# Substitutions in a minibinder against a clostridial pyridoxamine 5'-phosphate oxidase N-terminal domain-containing protein

Target sequence: MSIILLKKAEDLINKCTAHTRESGLTFDWVMTLTDELGYPSASMISASRADGTNWIAFCTGVSANKPNRIRKDPRACIYLFENKSFTGISLIGKTEIITDLEIKRQMWYDELADHFNGPEDEGLCVLMFKPERYNIFIDYQTIQGEFIK

Starting binder sequence: GAAEREQSRKEMLRLALKLAIRALENAPPSERETAKKKILRYFKEQLEEVAAAGIPEDEGDLPGLKEMISFLEENEGASGDELIKKLQEKLAAV

The predicted pose of the binder on its target:
Amino acid sequence: MSIILLKKAEDLINKCTAHTRESGLTFDWVMTLTDELGYPSASMISASRADGTNWIAFCTGVSANKPNRIRKDPRACIYLFENKSFTGISLIGKTEIITDLEIKRQMWYDELADHFNGPEDEGLCVLMFKPERYNIFIDYQTIQGEFIK
Amino acid sequence: GAAEREQSRKEMLRLALKLAIRALENAPPSERETAKKKILRYFKEQLEEVAAAGIPEDEGDLPGLKEMISFLEENEGASGDELIKKLQEKLAAV
């Protein structure tokens, strides 16, 4: 059961990124980080690409709050809610800040142009999130665990 | 139909291959033999769980899990690095 539902969650994640979004889905990603006072602080973010539960990439300003917080504490919770299937995917793991140009080019999508001057913009970074644990509500069931280490 | 079962087999096999590759790549070299055992145990436990849920034997998810387990058993002698390569080659072929 768990691996069947995990497969469904991976398929959904892969449909909820800027490069792969399936029309008709209504979804939101939330990133929760440790703030400057040691509290969890949640905020919206959009995923650029994902490889199921292996990694999820986000793009943001290199000097913004999220990268500043990640530099102090890389631990994060990433939450995806998709309304059509009523699915909640909570992933717990660590985030790496990447400024490598080739990776920025791979993660770039057109909507980022509202804020950045292309993938070469020095103000742009990639947040590469790698899940370690999960808590997923899908098909009205809950699965939770750790990915194999 | 047969096409749907084949697609389900492929999707489950791809997931299983990616989980195994991830576990081996994340393991320090000194722990890769232990990681190989954990991976095989994990998939056997998942197969038992799926079977206990009453999913038909010809359901595509079940064949995908069985194929992954068979592949790991056939390659128990491979080193961790050799197994990663074999898993990557199989994933590319699915």

All structures and effects on binding described here were computed, and none was tested by experiment.

## M12E+F43L

The first variant, M12E+F43L, was predicted to weaken binding greatly. In the starting design, M12 on binder helix 1 lay against the target's I3, I4 and K7, while F43 on helix 2 also met I3. The variant could not be placed reliably on the target. A charged glutamate probably suited this greasy patch poorly, but the smaller leucine may also have contributed. The starting design remained the parent.

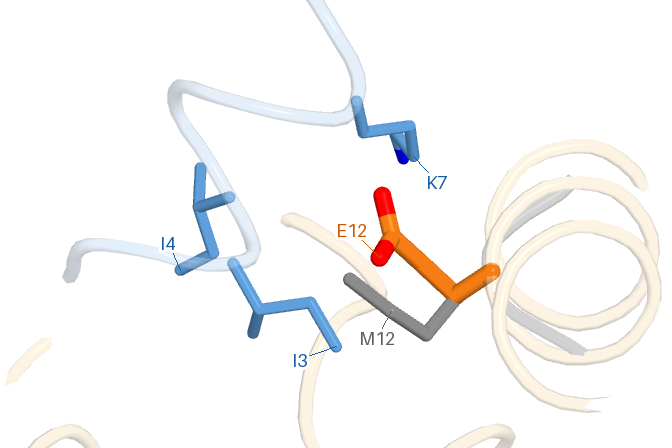
M12E overlaid on the parent's pose near target I3, I4 and K7, with the old side chain gray, the new one orange and target residues blue. In every panel, a dashed line is a polar contact in that particular model; the text follows the consensus of the predictions, so the two can differ.

## Y42M

With Y42M, the modelled interface deteriorated sharply. The tyrosine, on binder helix 2, had rested against target I148, and methionine left no dependable binding arrangement. Both side chains can make hydrophobic contacts, so the result suggested that the ring's broad, rigid shape mattered.

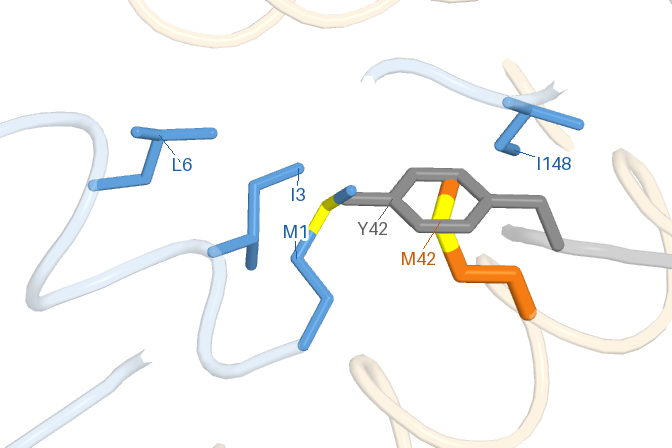
Y42M beside target M1, I3, L6 and I148.

## Y42F

Y42F was predicted to diminish binding, though less severely than methionine. Phenylalanine preserved both the ring and the contact with target I148, removing only the hydroxyl. That group apparently contributed something, although the contacts did not reveal what. Tyrosine stayed.

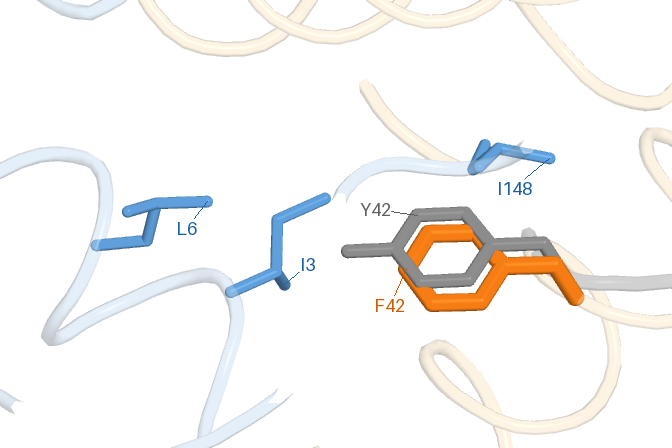
Y42F with target I3, L6 and I148.

## A35I

A35I was predicted to strengthen binding. Alanine on binder helix 2 had only grazed target K149, whereas the larger isoleucine settled against it, plausibly using the hydrocarbon portion of the lysine. Nearby, binder K38 gained a hydrogen bond to the K149 backbone, and binder I39 reached target I148. This closer fit around the target's C-terminus seemed to outweigh the loss of packing between binder R22 and target N54, and between binder A53 and target M1. The variant became the parent.

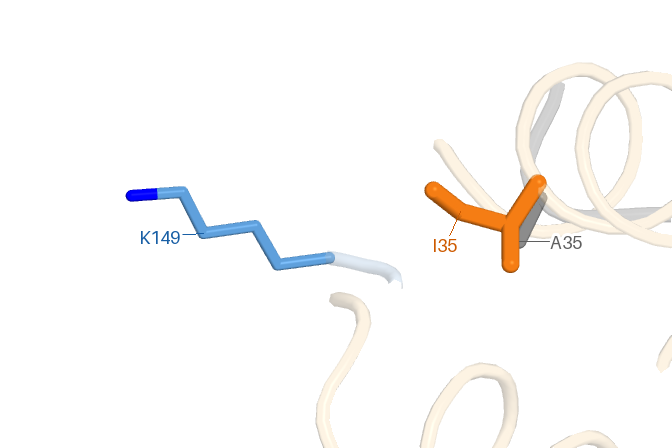
A35I next to target K149.

## D58Y+K85A

The modelled interface improved with D58Y+K85A. D58, in a binder loop, had made no lasting contact, but tyrosine lay against target M1 and I4, offering a large ring to these nonpolar side chains. Binder Q46 also gained hydrogen bonds to the backbone of target M1 and S2, while binder E49 lost its packing with M1. Position 85, on helix 4, had no stable target contact before or after. Tyrosine was thus the likelier contributor, though it was not tested alone. Both substitutions were carried forward.

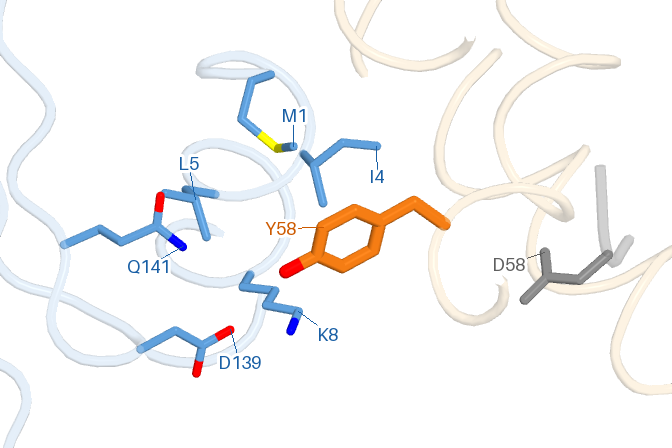
D58Y, with the earlier binder overlaid on the new pose, near target residues including M1 and I4.

## M12T+Q46R

M12T+Q46R was predicted to diminish binding severely. Binder M12 had covered target I3, I4 and K7, and binder Q46 had hydrogen-bonded to the backbone of the target's first three residues. No trustworthy pose emerged for the variant. Threonine may have been too short and polar, or arginine too bulky and positive beside the target's N-terminus; the two effects could not be separated.

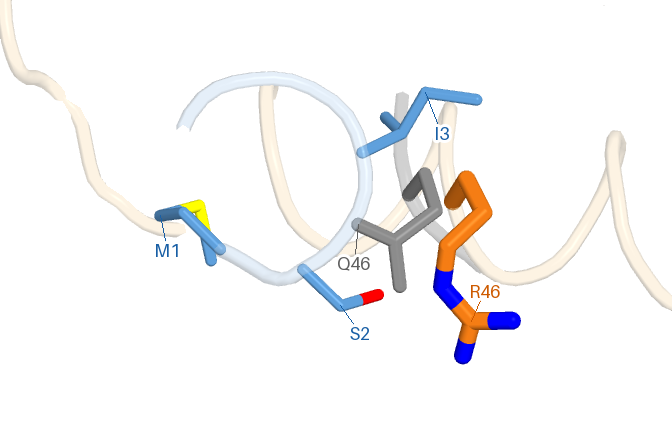
Q46R alongside target M1, S2 and I3.

## N26D+Q46S

N26D+Q46S was predicted to boost binding. On binder helix 1, N26 had lacked a consistent partner, whereas aspartate formed a salt bridge with target K130, which now also lay near the like charge of binder R22. Serine at position 46 kept contact with target I3 but gave up glutamine's hydrogen bonds, which were evidently dispensable in this pairing. The new salt bridge may have compensated for them, although neither substitution was isolated. This variant became the parent.

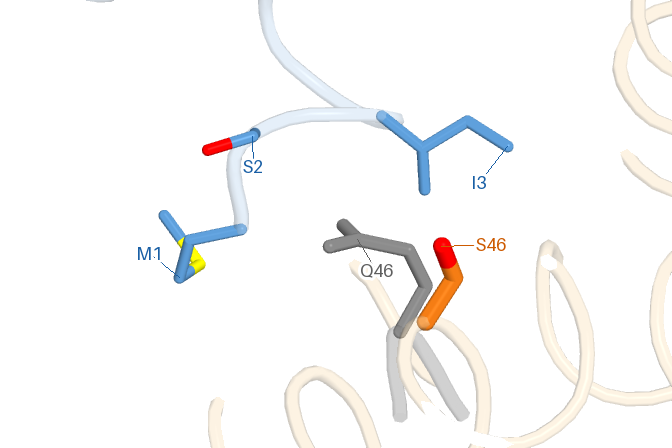
Q46S beside target M1, S2 and I3.

## L15R

L15R made the modelled interface deteriorate greatly. Leucine on binder helix 1 had nestled against target K7 and E10. Arginine retained those contacts and added salt bridges to target E10 and D11, but binder M12, R22 and L65 lost their packing with target K7, F147 and I3, respectively. The added charge pairs apparently could not repay the disturbance to the surrounding fit.

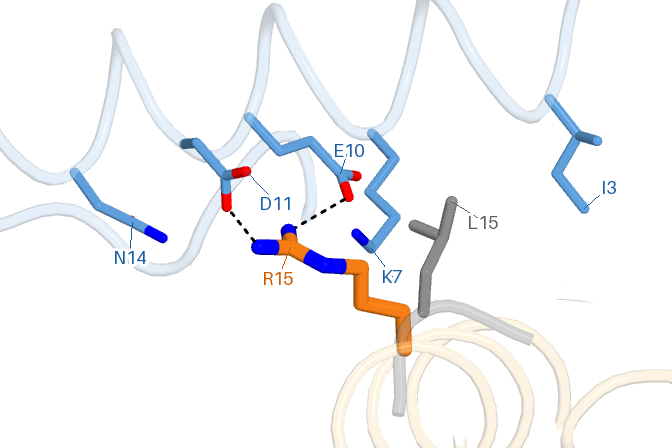
L15R among target I3, K7, E10, D11 and N14.

## L15K

L15K was also predicted to weaken binding greatly. Lysine kept the contacts with target K7 and E10 and formed a salt bridge to E10, this time without losses elsewhere, so the contacts alone did not explain the outcome. For both lysine and arginine, the cost may have come from partly stripping water from a positive group near target K7. The parent kept leucine.

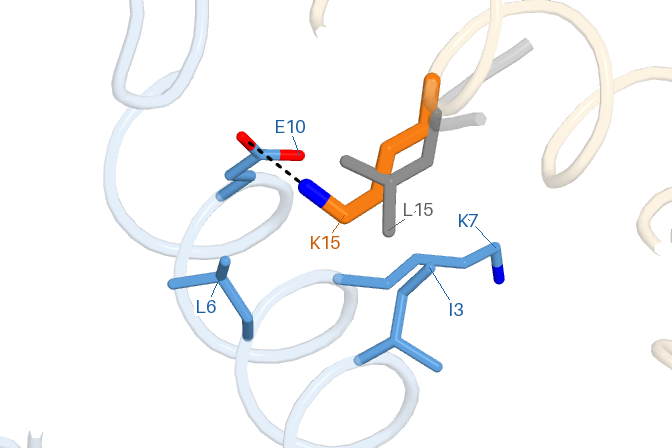
L15K among target I3, L6, K7 and E10.

## P63T

With P63T, the modelled interface improved. Neither residue engaged the target steadily from this position on binder helix 3, so contacts offered no explanation. Proline lacks the backbone amide hydrogen used in helical hydrogen bonding, and replacing it may have steadied the helix that presented binder D61 and L65 to the target. The substitution was kept.

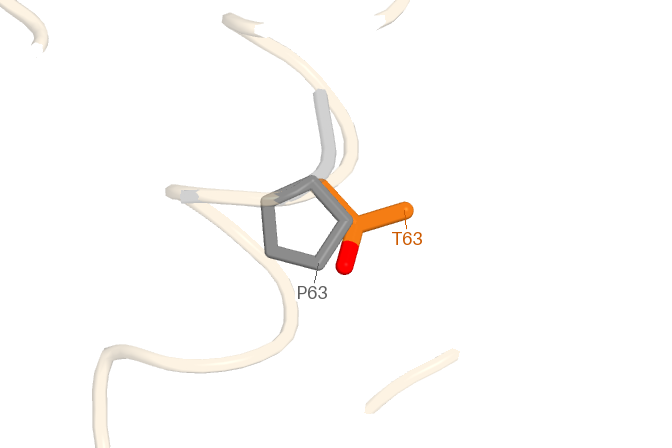
P63T, with no target residue near enough to be drawn.

## K18T+R22H

K18T+R22H was predicted to diminish binding. On binder helix 1, K18 had formed salt bridges with target E10 and D51, while R22 had hydrogen-bonded to the backbone of target T53 and P131 and leaned on K130 and F147. Both shorter replacements reached only target N54, threonine just brushing it. Binder L15 gained contact with target I3, apparently too little compensation. Either substitution could have caused the decline.

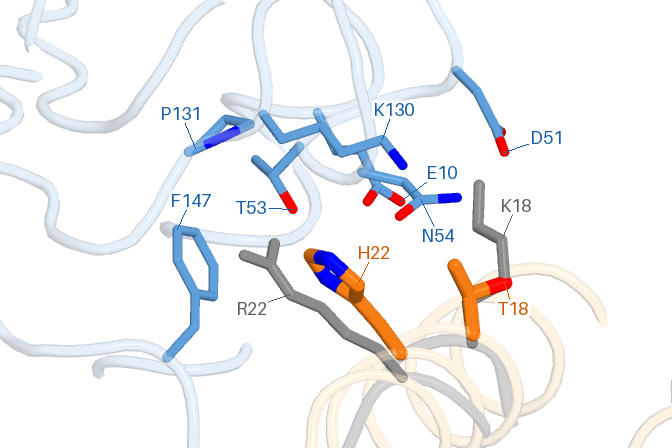
K18T+R22H with target E10, D51, T53, N54, K130, P131 and F147.

## M12N+E49Q

The modelled interface deteriorated with M12N+E49Q. Binder M12 had fitted against target I3 and K7, but asparagine scarcely reached K7. On helix 2, glutamine preserved E49's hydrogen bond to the backbone of target M1 while losing the packing there, and binder Y42 lost contact with target I3. A short, polar residue at position 12 again looked unsuitable, although M12 had never been changed alone.

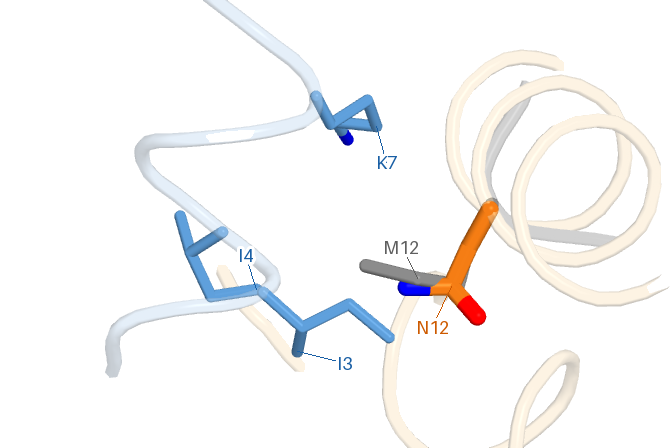
M12N near target I3, I4 and K7.

## I39T+V50K

I39T+V50K was predicted to weaken binding sharply. Both positions lay on binder helix 2. Threonine maintained isoleucine's contact with target I148, whereas lysine traded valine's contact with target I4 for one with M1. Binder E49 lost its hydrogen bond to M1, and binder Y58 its packing there, although binder E11 and M12 gained packing with target K7 and I4, respectively. Lysine may have disrupted the fit around M1, but threonine also offered I148 a less hydrophobic partner.

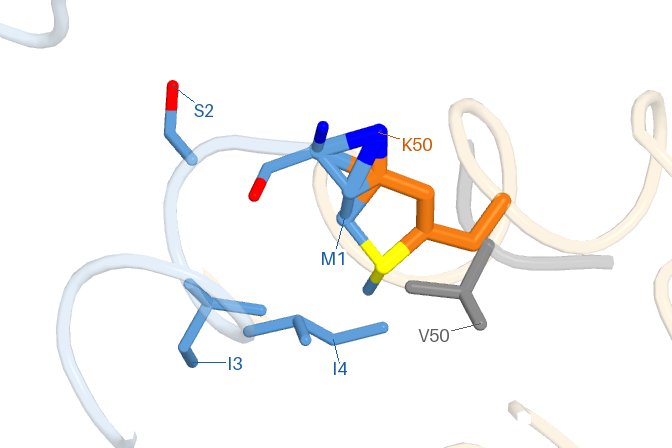
V50K beside target M1, S2, I3 and I4.

## R22D

R22D was predicted to diminish binding. Aspartate replaced a like-charge encounter with target K130 by a salt bridge, but surrendered arginine's hydrogen bonds to the backbone of target T53 and P131 and its packing against K130 and F147. Arginine's reach and ability to donate hydrogen bonds seemed to matter more than matching the neighbouring charge.

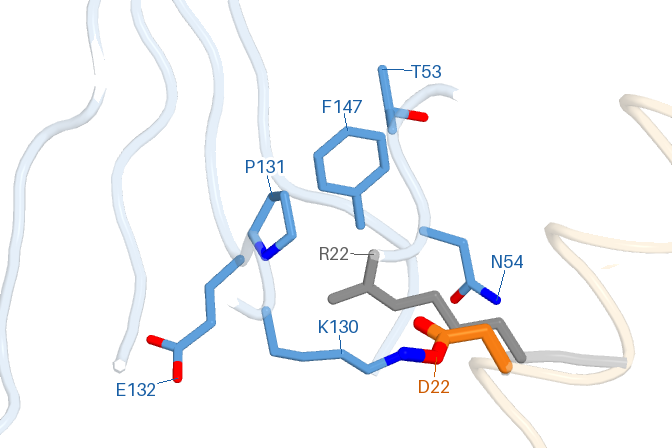
R22D among target T53, N54, K130, P131, E132 and F147.

## R22F

With R22F, the modelled interface deteriorated as well. The ring sat against target N54 and K130 but could not reproduce arginine's hydrogen bonds, and target F147 lost contact with both this position and binder L19. Hydrophobic bulk appeared to be no substitute for a long side chain with a polar tip.

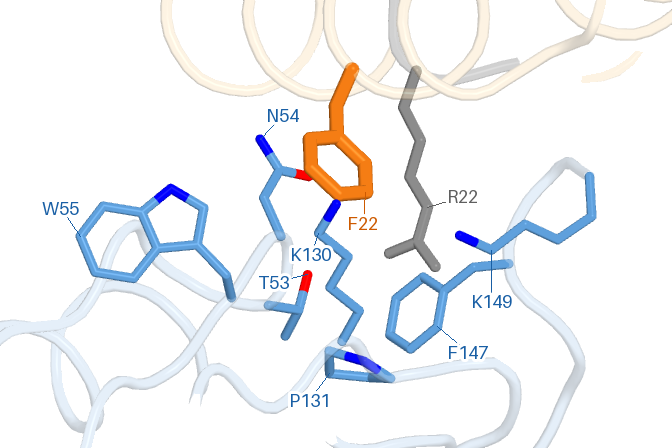
R22F with target residues including T53, N54, K130 and F147.

## M12K+R22E

M12K+R22E was predicted to weaken binding greatly, and the variant had no reliable pose to inspect. Lysine put a charge where binder M12 had met target I3 and K7, while glutamate could not donate binder R22's hydrogen bonds to the target backbone. Both were plausible liabilities, but their shares remained unknown.

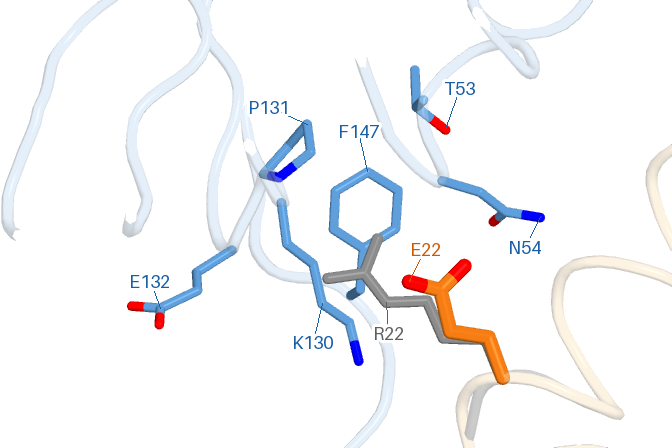
R22E overlaid on the parent's pose near target residues including T53, K130, P131 and F147.

## N26D+A35I+Q46S+D58Y+P63T+K85A

The best design overall carried these six substitutions and was predicted to bind far more strongly than the starting binder.

Final sequence: GAAEREQSRKEMLRLALKLAIRALEDAPPSERETIKKKILRYFKESLEEVAAAGIPEYEGDLTGLKEMISFLEENEGASGDELIAKLQEKLAAV

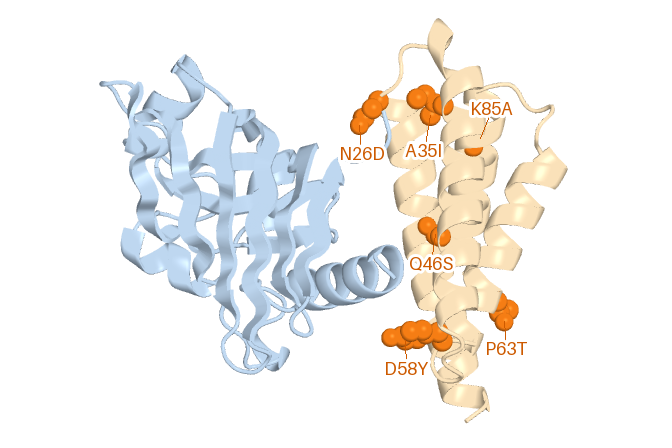
The whole final complex, with the target pale blue, the binder pale orange and side chains that differ from the start as orange spheres.

The predictions favored a binder that covered both ends of the target chain with nonpolar surface. Binder M12, F43, V50, Y58 and L65 gathered around target M1, I3 and I4, while binder L19, A23, I35 and I39 met target F147, I148 and K149. Binder Y42 spanned the two patches, and tyrosine was preferred there over phenylalanine or methionine. Isoleucine was favored over alanine at position 35 and, away from the interface, threonine over proline at 63.

The favored polar arrangement paired binder K18 with target E10 and D51, binder D26 with target K130, and binder E11 and D61 with target K7. Binder position 22 did best with arginine reaching the target backbone, whereas a small serine was tolerated at 46.

The predictions argued against positive charge at binder position 15 and against acidic or aromatic replacements for R22. Less conclusively, because those substitutions came in pairs, they also disfavored polar or charged residues at 12, 39 and 50. A new salt bridge was no predicted benefit when it came at the price of L15 or R22.